Design review of a minibinder for a RelE/ParE family toxin

Target, a type II toxin-antitoxin system toxin from Verrucomicrobiota: MDKVSRYRPVFADSAVAFFVSLSRRRQIRLLDRARELAADPFLVPDLTSTDADGRIISHLLTDGFVFDYWVDHAARVLAITDITDAD

Starting binder, 91 residues: EDKFFVEISDEDDEWLALYAMALVQAIKLLKNGDEEKYKKLLKNINKNADKLIKSEFSEIFDLLKDILEVNKDISEEELQKIVKEFLKKRR

Predicted starting complex, target first:
């Protein structure tokens, strides 16, 4: 079923800071995982939490990264608010 | 919280955009007095910039430096706009 509009992955400042801290090989893998996540915005995350504004934040462990994100379905945006090293 | 978001695309410029916005974040950290985070972020930016985007990153770096010398109070939003305009023109 081809129901999904394209979602745009976007990085917050902490995710950008994390990205530039990585080796080139891990940078490539991180970008690939972020694109895959945006291509499947209805994926069930490993965990959810609530931020200070009451927003539900999804947490997904993949490829040694923990992506913290939320999905703005109205704007078709997958907002990656933080990325951390699972290792 | 003063977060900003960088859009990731399949275009050749995504690495340049990520590093340029990391530089904008470093400027914000310095202006906020968060000198240790500024130094660490700047070190990480420079570690790989030469290998990927050397000449264009140097142009953005020099542009932002010149702007800051003239207008130390320039906002993060205006710096982001300047970077986005630079990236648009190179395409």
């Amino acid at each position: 079923m081809d129901k999904v509009s394209r979602y745009r992955p976007v990085f917050a400042d902490s995710a950008v800071a994390f990205f530039v801290s990585l080796s080139r090989r891990r940078q490539i893998r991180l970008l690939d995982r972020a694109r895959e996540l945006a291509a499947d915005p209805f994926l069930v995350p490993d965990l959810t939490s609530t931020d200070a504004d009451g927003r539900i934040i999804s947490h997904l462990l993949t490829d040694g990264f923990v992506f913290d994100y939320w999905v703005d379905h109205a704007a078709r945006v997958l907002a990656i608010t933080d990325i951390t090293d699972a290792d | 919280e003063d977060k900003f978001f960088v859009e990731i695309s399949d275009e050749d410029d995504e690495w340049l955009a990520l590093y340029a916005m990391a530089l904008v974040q470093a400027i914000k950290l310095l202006k906020n007095g968060d000198e240790e985070k500024y130094k660490k972020l700047l070190k990480n930016i420079n570690k790989n910039a030469d290998k990927l985007i050397k000449s264009e990153f140097s142009e953005i770096f020099d542009l932002l430096k010149d702007i800051l010398e003239v207008n130390k109070d320039i906002s993060e939003e205006e710096l982001q706009k300047i970077v986005k305009e630079f990236l648009k023109k190179r395409r």

The site spans target strands carrying R8 to F11 and A79 to T81, and a helical face including D13, V16, F19, V20 and L31. The binder's N-terminal loop runs along the strands, while its first two helices cover the helical face. All structures and outcomes here are computed predictions and may not reflect real binding. Each variant is compared with the parent, the best design so far. Residues belong to the binder unless marked as the target's.

The predicted effect of F4->L with L18->S on binding is strongly negative. In the parent, loop residue F4 lies against target D13, and L18 in helix 1 touches target F11, F19 and L31. The variant has no reliable pose to inspect, but serine plausibly leaves that hydrophobic patch poorly covered.

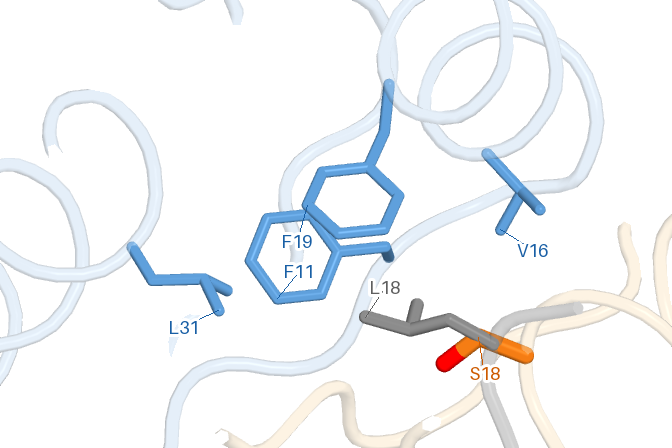
L18->S near target F11, V16, F19 and L31, with the old side chain gray, the new one orange and the target's residues blue. In every panel, a dashed line is a polar contact in that particular model; the text counts only contacts that most of the models share.

For Q25->V with D50->E, the modelled outcome is better engagement of the target. In helix 1, Q25 touches target D13, and valine adds target V16, a natural partner for a small hydrophobic group. Position 50 in helix 2 makes no lasting contact either way, so valine is the likelier cause, though untested alone. This becomes the parent.

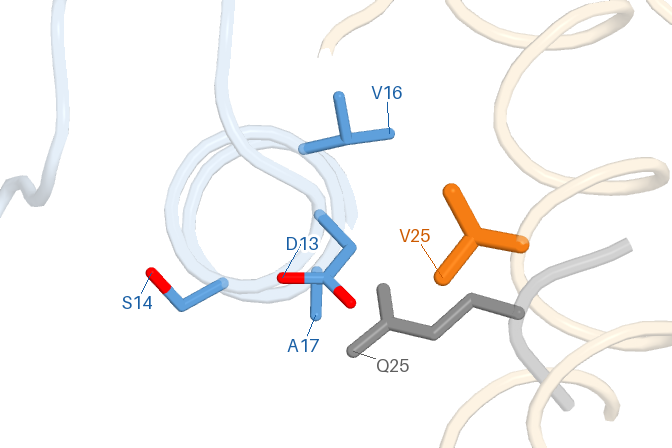
Q25->V beside target D13, S14, V16 and A17.

Grafting F5->S and L41->M onto the parent loosens its predicted grip. The loop's F5 ring covers target V10, F11, A12, A79 and T81, whereas serine offers only hydrogen bonds to target F11 and D13. F4 takes over part of that surface, and M41 in helix 2 reaches target V20 as well as A17, apparently without replacing the lost packing.

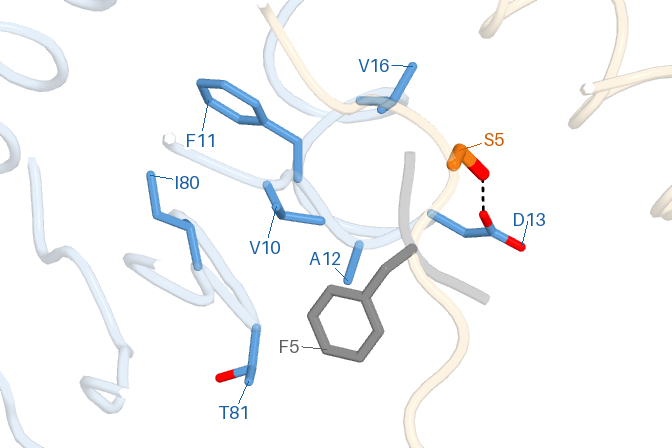
F5->S among target V10, F11, A12, D13 and T81.

One would expect the variant with F4->W and E7->W to bind more weakly. W4 keeps the backbone hydrogen bond to target D13. In the same loop, W7 rests on target R8 and V10 but cannot form glutamate's salt bridge with that arginine, which may explain the loss.

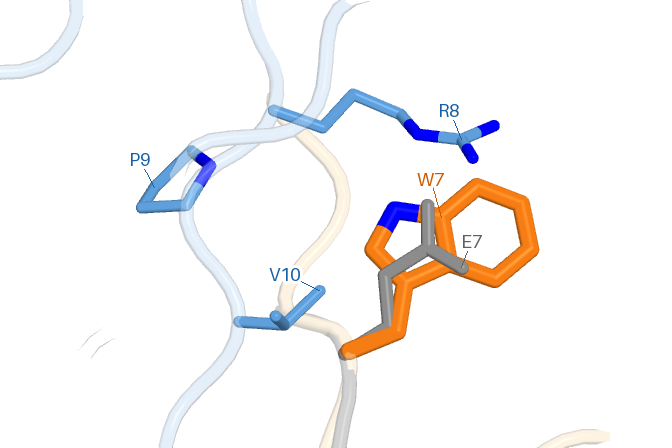
E7->W beside target R8, P9 and V10.

The computed effect of E14->D with L41->W is strongly negative, and the binder finds no dependable pose. In the parent, E14 in helix 1 pairs with target R35, and L41 sits on target A17. Aspartate may be too short for the salt bridge, or tryptophan too bulky for its place.

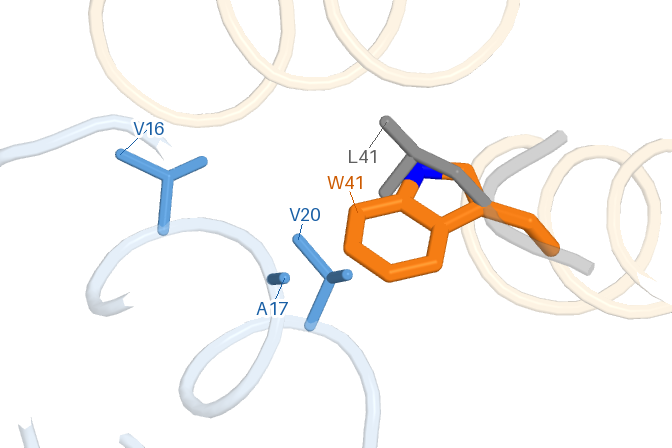
L41->W near target V16, A17 and V20.

The outcome of F4->K with N48->Y is a large predicted loss. K4 lacks the backbone bond to target D13 and only grazes the surface. In helix 2, N48 and Y48 both make marginal contact around target L22. Elsewhere D10 loses its salt bridge to target R6, and E76 nears the like-charged target D13, so the damage may be indirect.

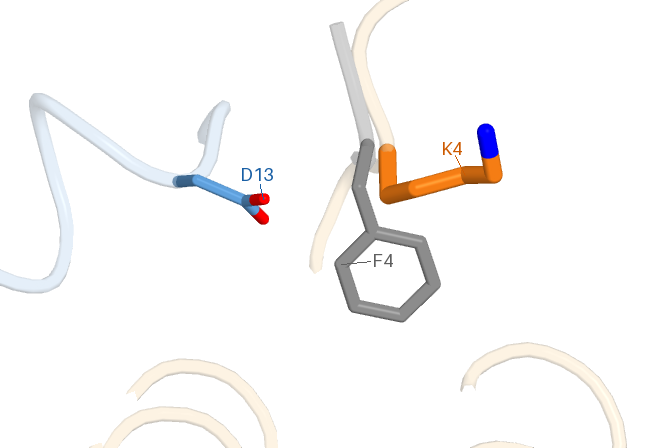
F4->K beside target D13.

Adding E7->I and L18->S greatly loosens the modelled grip, leaving no trustworthy pose. Isoleucine cannot pair with target R8 as E7 does, and serine lacks the leucine's reach to target F19 and L31. Both variants containing S18 collapse, which casts suspicion on it without isolating it.

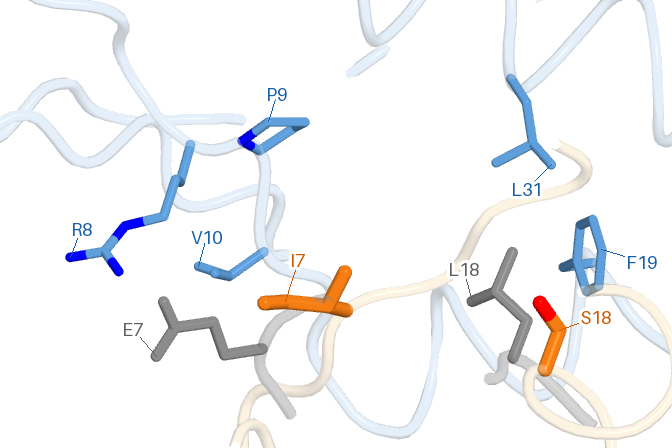
E7->I and L18->S near target R8, V10, F19 and L31.

The variant with F4->S and L52->F is expected to bind more weakly. F52 in helix 2 lies against target R24 just as leucine does. S4, like K4, loses the backbone bond to target D13, and E76 again approaches that aspartate. Phenylalanine may help position the loop.

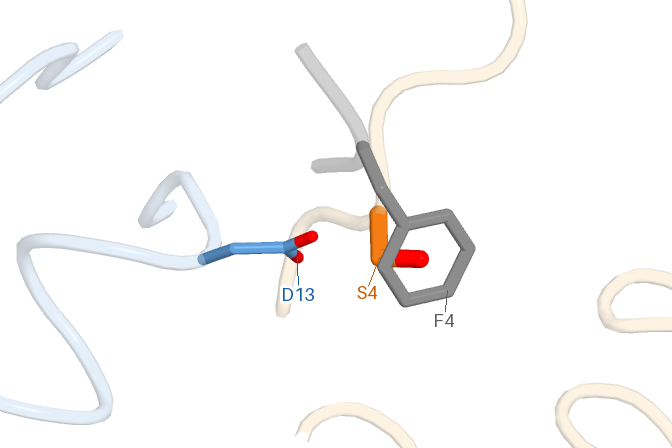
F4->S beside target D13.

The predicted effect of W15->L with L18->M is positive. In helix 1, W15 spreads over target F19, R24, Q27, I28 and L31, while leucine keeps only F19 and L31. M18 retains target F19 and exchanges target L31 for F11. A smaller neighbor and a flexible methionine may let the helix seat better, since Y19 now packs against target Q27 and K28 against target D13. Both edits carry forward, even though F4 loses its backbone bond.

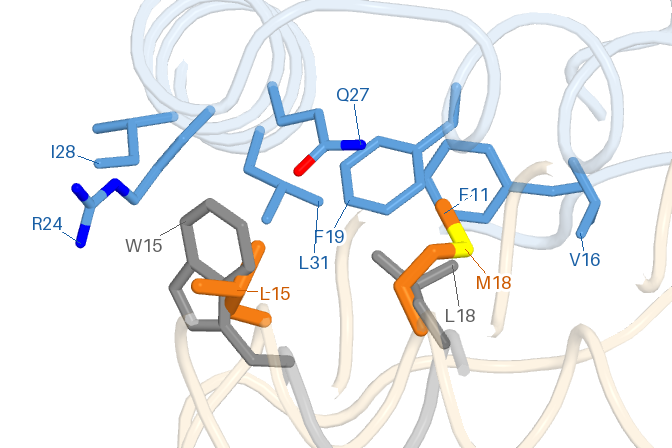
W15->L and L18->M among target F11, F19, Q27 and L31.

For E7->K with M18->L, the computed outcome is a large loss of engagement. Lysine puts a positive charge near target R8, and position 7 loses both its salt bridge and its packing on target V10. L18 trades target F11 back for L31. Because leucine serves in earlier parents, the charge reversal is the stronger suspect.

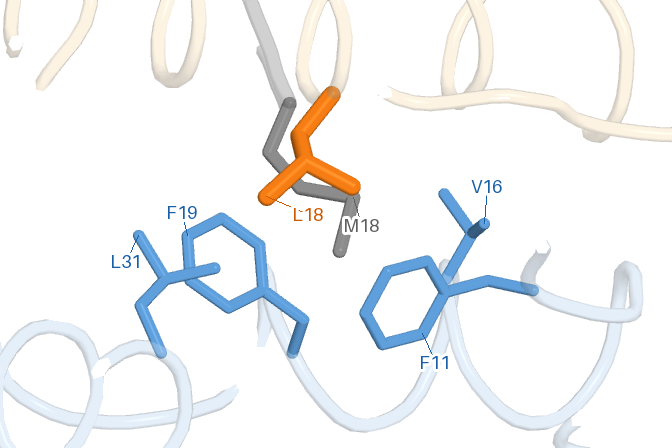
M18->L among target F11, V16, F19 and L31.

Introducing V25->L and K28->R loosens the predicted grip. L25 keeps target D13 but loses target V16. One turn along helix 1, R28 hardly reaches target D13, with which lysine forms a salt bridge. These conservative edits preserve chemistry, so shape is probably the problem.

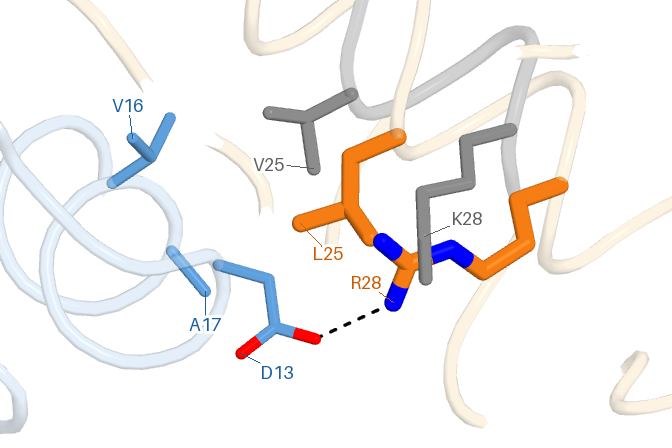
V25->L and K28->R beside target D13, V16 and A17.

One would expect weaker binding from M18->G with L41->Y. Glycine gives up methionine's packing on target F11 and F19 and may also destabilize the helix. Y41 adds target V16 to the leucine's contacts with target A17 and V20, but the wider coverage does not rescue the variant.

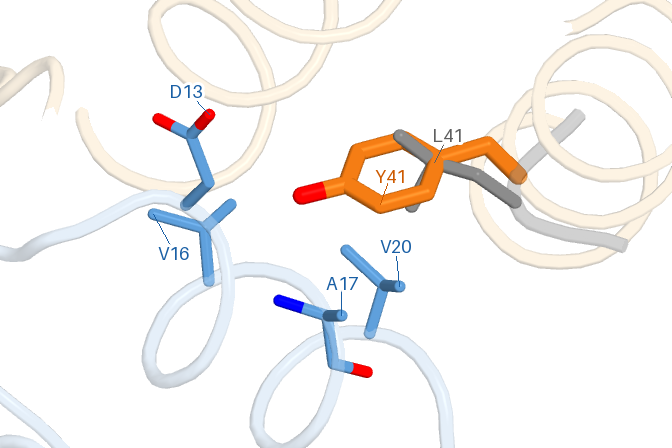
L41->Y near target D13, V16, A17 and V20.

The modelled effect of V6->Y with L15->Y is positive. In the loop, Y6 preserves valine's backbone bond to target F11, gains a hydrogen bond to target D13, and packs against target D13 and V16. Y15 keeps target F19 and trades target L31 for packing and a hydrogen bond at target Q27. Tyrosine's ring and hydroxyl plausibly suit these spots, where hydrophobic and polar residues meet. The pair becomes the parent.

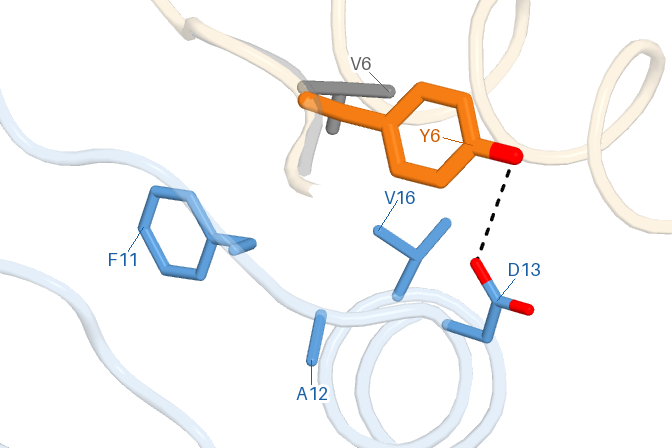
V6->Y beside target F11, A12, D13 and V16.

The outcome of K3->Q with K51->P is essentially no change in predicted engagement. Near the start of the loop, K3 hydrogen bonds to the backbone of target T81, and glutamine packs on that residue instead. Position 51 in helix 2 has no stable contact before or after. The parent stays.

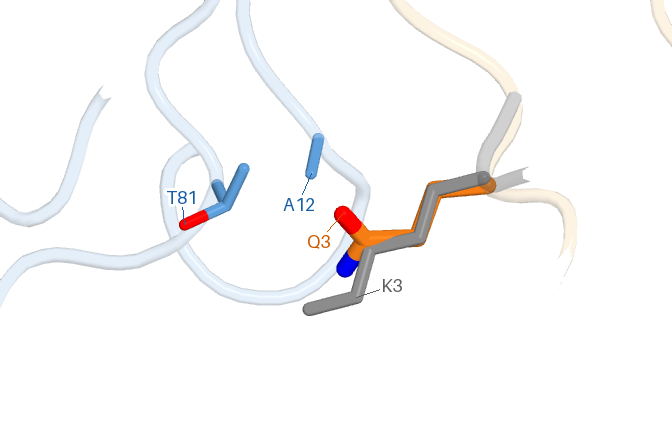
K3->Q near target A12 and T81.

Grafting on K39->N and N44->D, both in helix 2, leaves the computed grip about the same. Position 39 makes no persistent contact, and D44 touches target V20 and S21 as the similarly shaped asparagine does. Neither edit is kept.

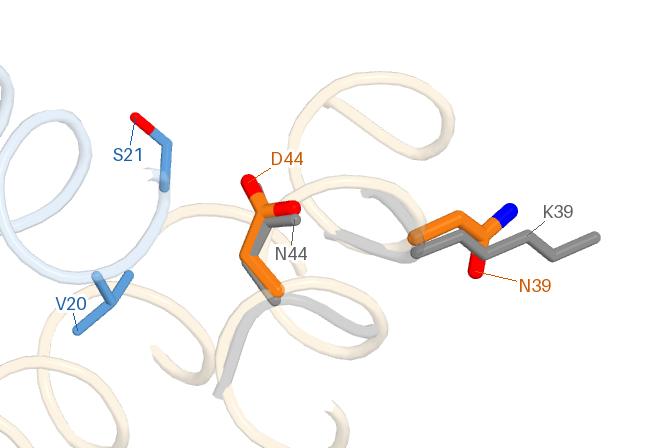
N44->D and K39->N, with target V20 and S21.

The variant with I8->Y and Y15->S is expected to bind about as tightly as the parent. In the loop, Y8 still touches target F11 but loses isoleucine's backbone bond to target P9. S15 gives up target F19 and Q27 and hydrogen bonds to target R24. New contacts from M18 and M21 to target V16 may compensate. The parent is retained.

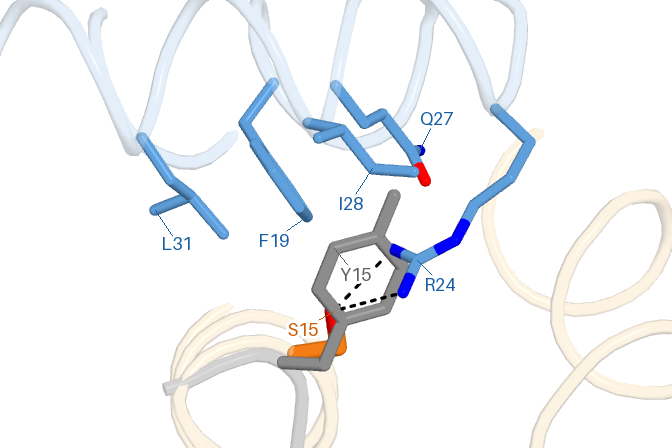
Y15->S near target F19, R24, Q27, I28 and L31.

The best design carries V6->Y, W15->Y, L18->M, Q25->V and D50->E. It has a confidently modelled interface and is predicted to bind far better than the start.

Final binder: EDKFFYEISDEDDEYLAMYAMALVVAIKLLKNGDEEKYKKLLKNINKNAEKLIKSEFSEIFDLLKDILEVNKDISEEELQKIVKEFLKKRR

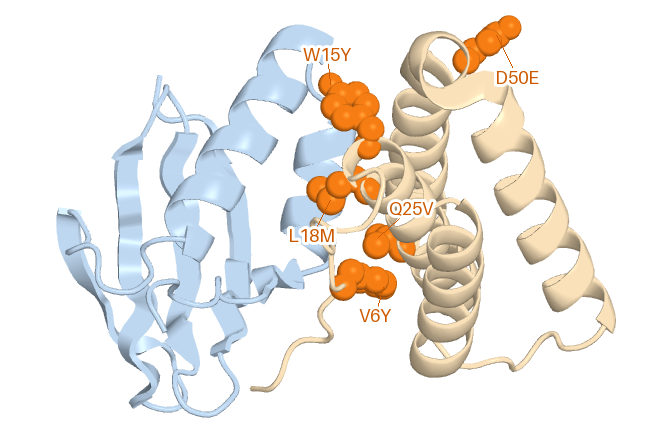
The final complex, with the target pale blue, the binder pale orange and side chains that differ from the start as orange spheres.

Because the edits come in pairs, preferences at single positions remain inferences. The predictions favor a loop bonded to the target strand's backbone, with phenylalanine at 4 and 5, tyrosine at 6 beside target D13, and glutamate at 7 facing target R8. In helix 1, they favor E14 against target R35, a hydrophobic side chain such as methionine at 18 over target F11 and F19, and Y19 at target Q27. A compact valine at 25 suits target V16, and lysine at 28 pairs with target D13.

Position 15 fares best as tyrosine but tolerates variety, and positions 3, 8, 39, 44 and 51 accept the edits tried. The predictions argue against removing the negative charge at 7, shrinking 5 or 18 to a tiny side chain, and replacing L41 with anything bulkier.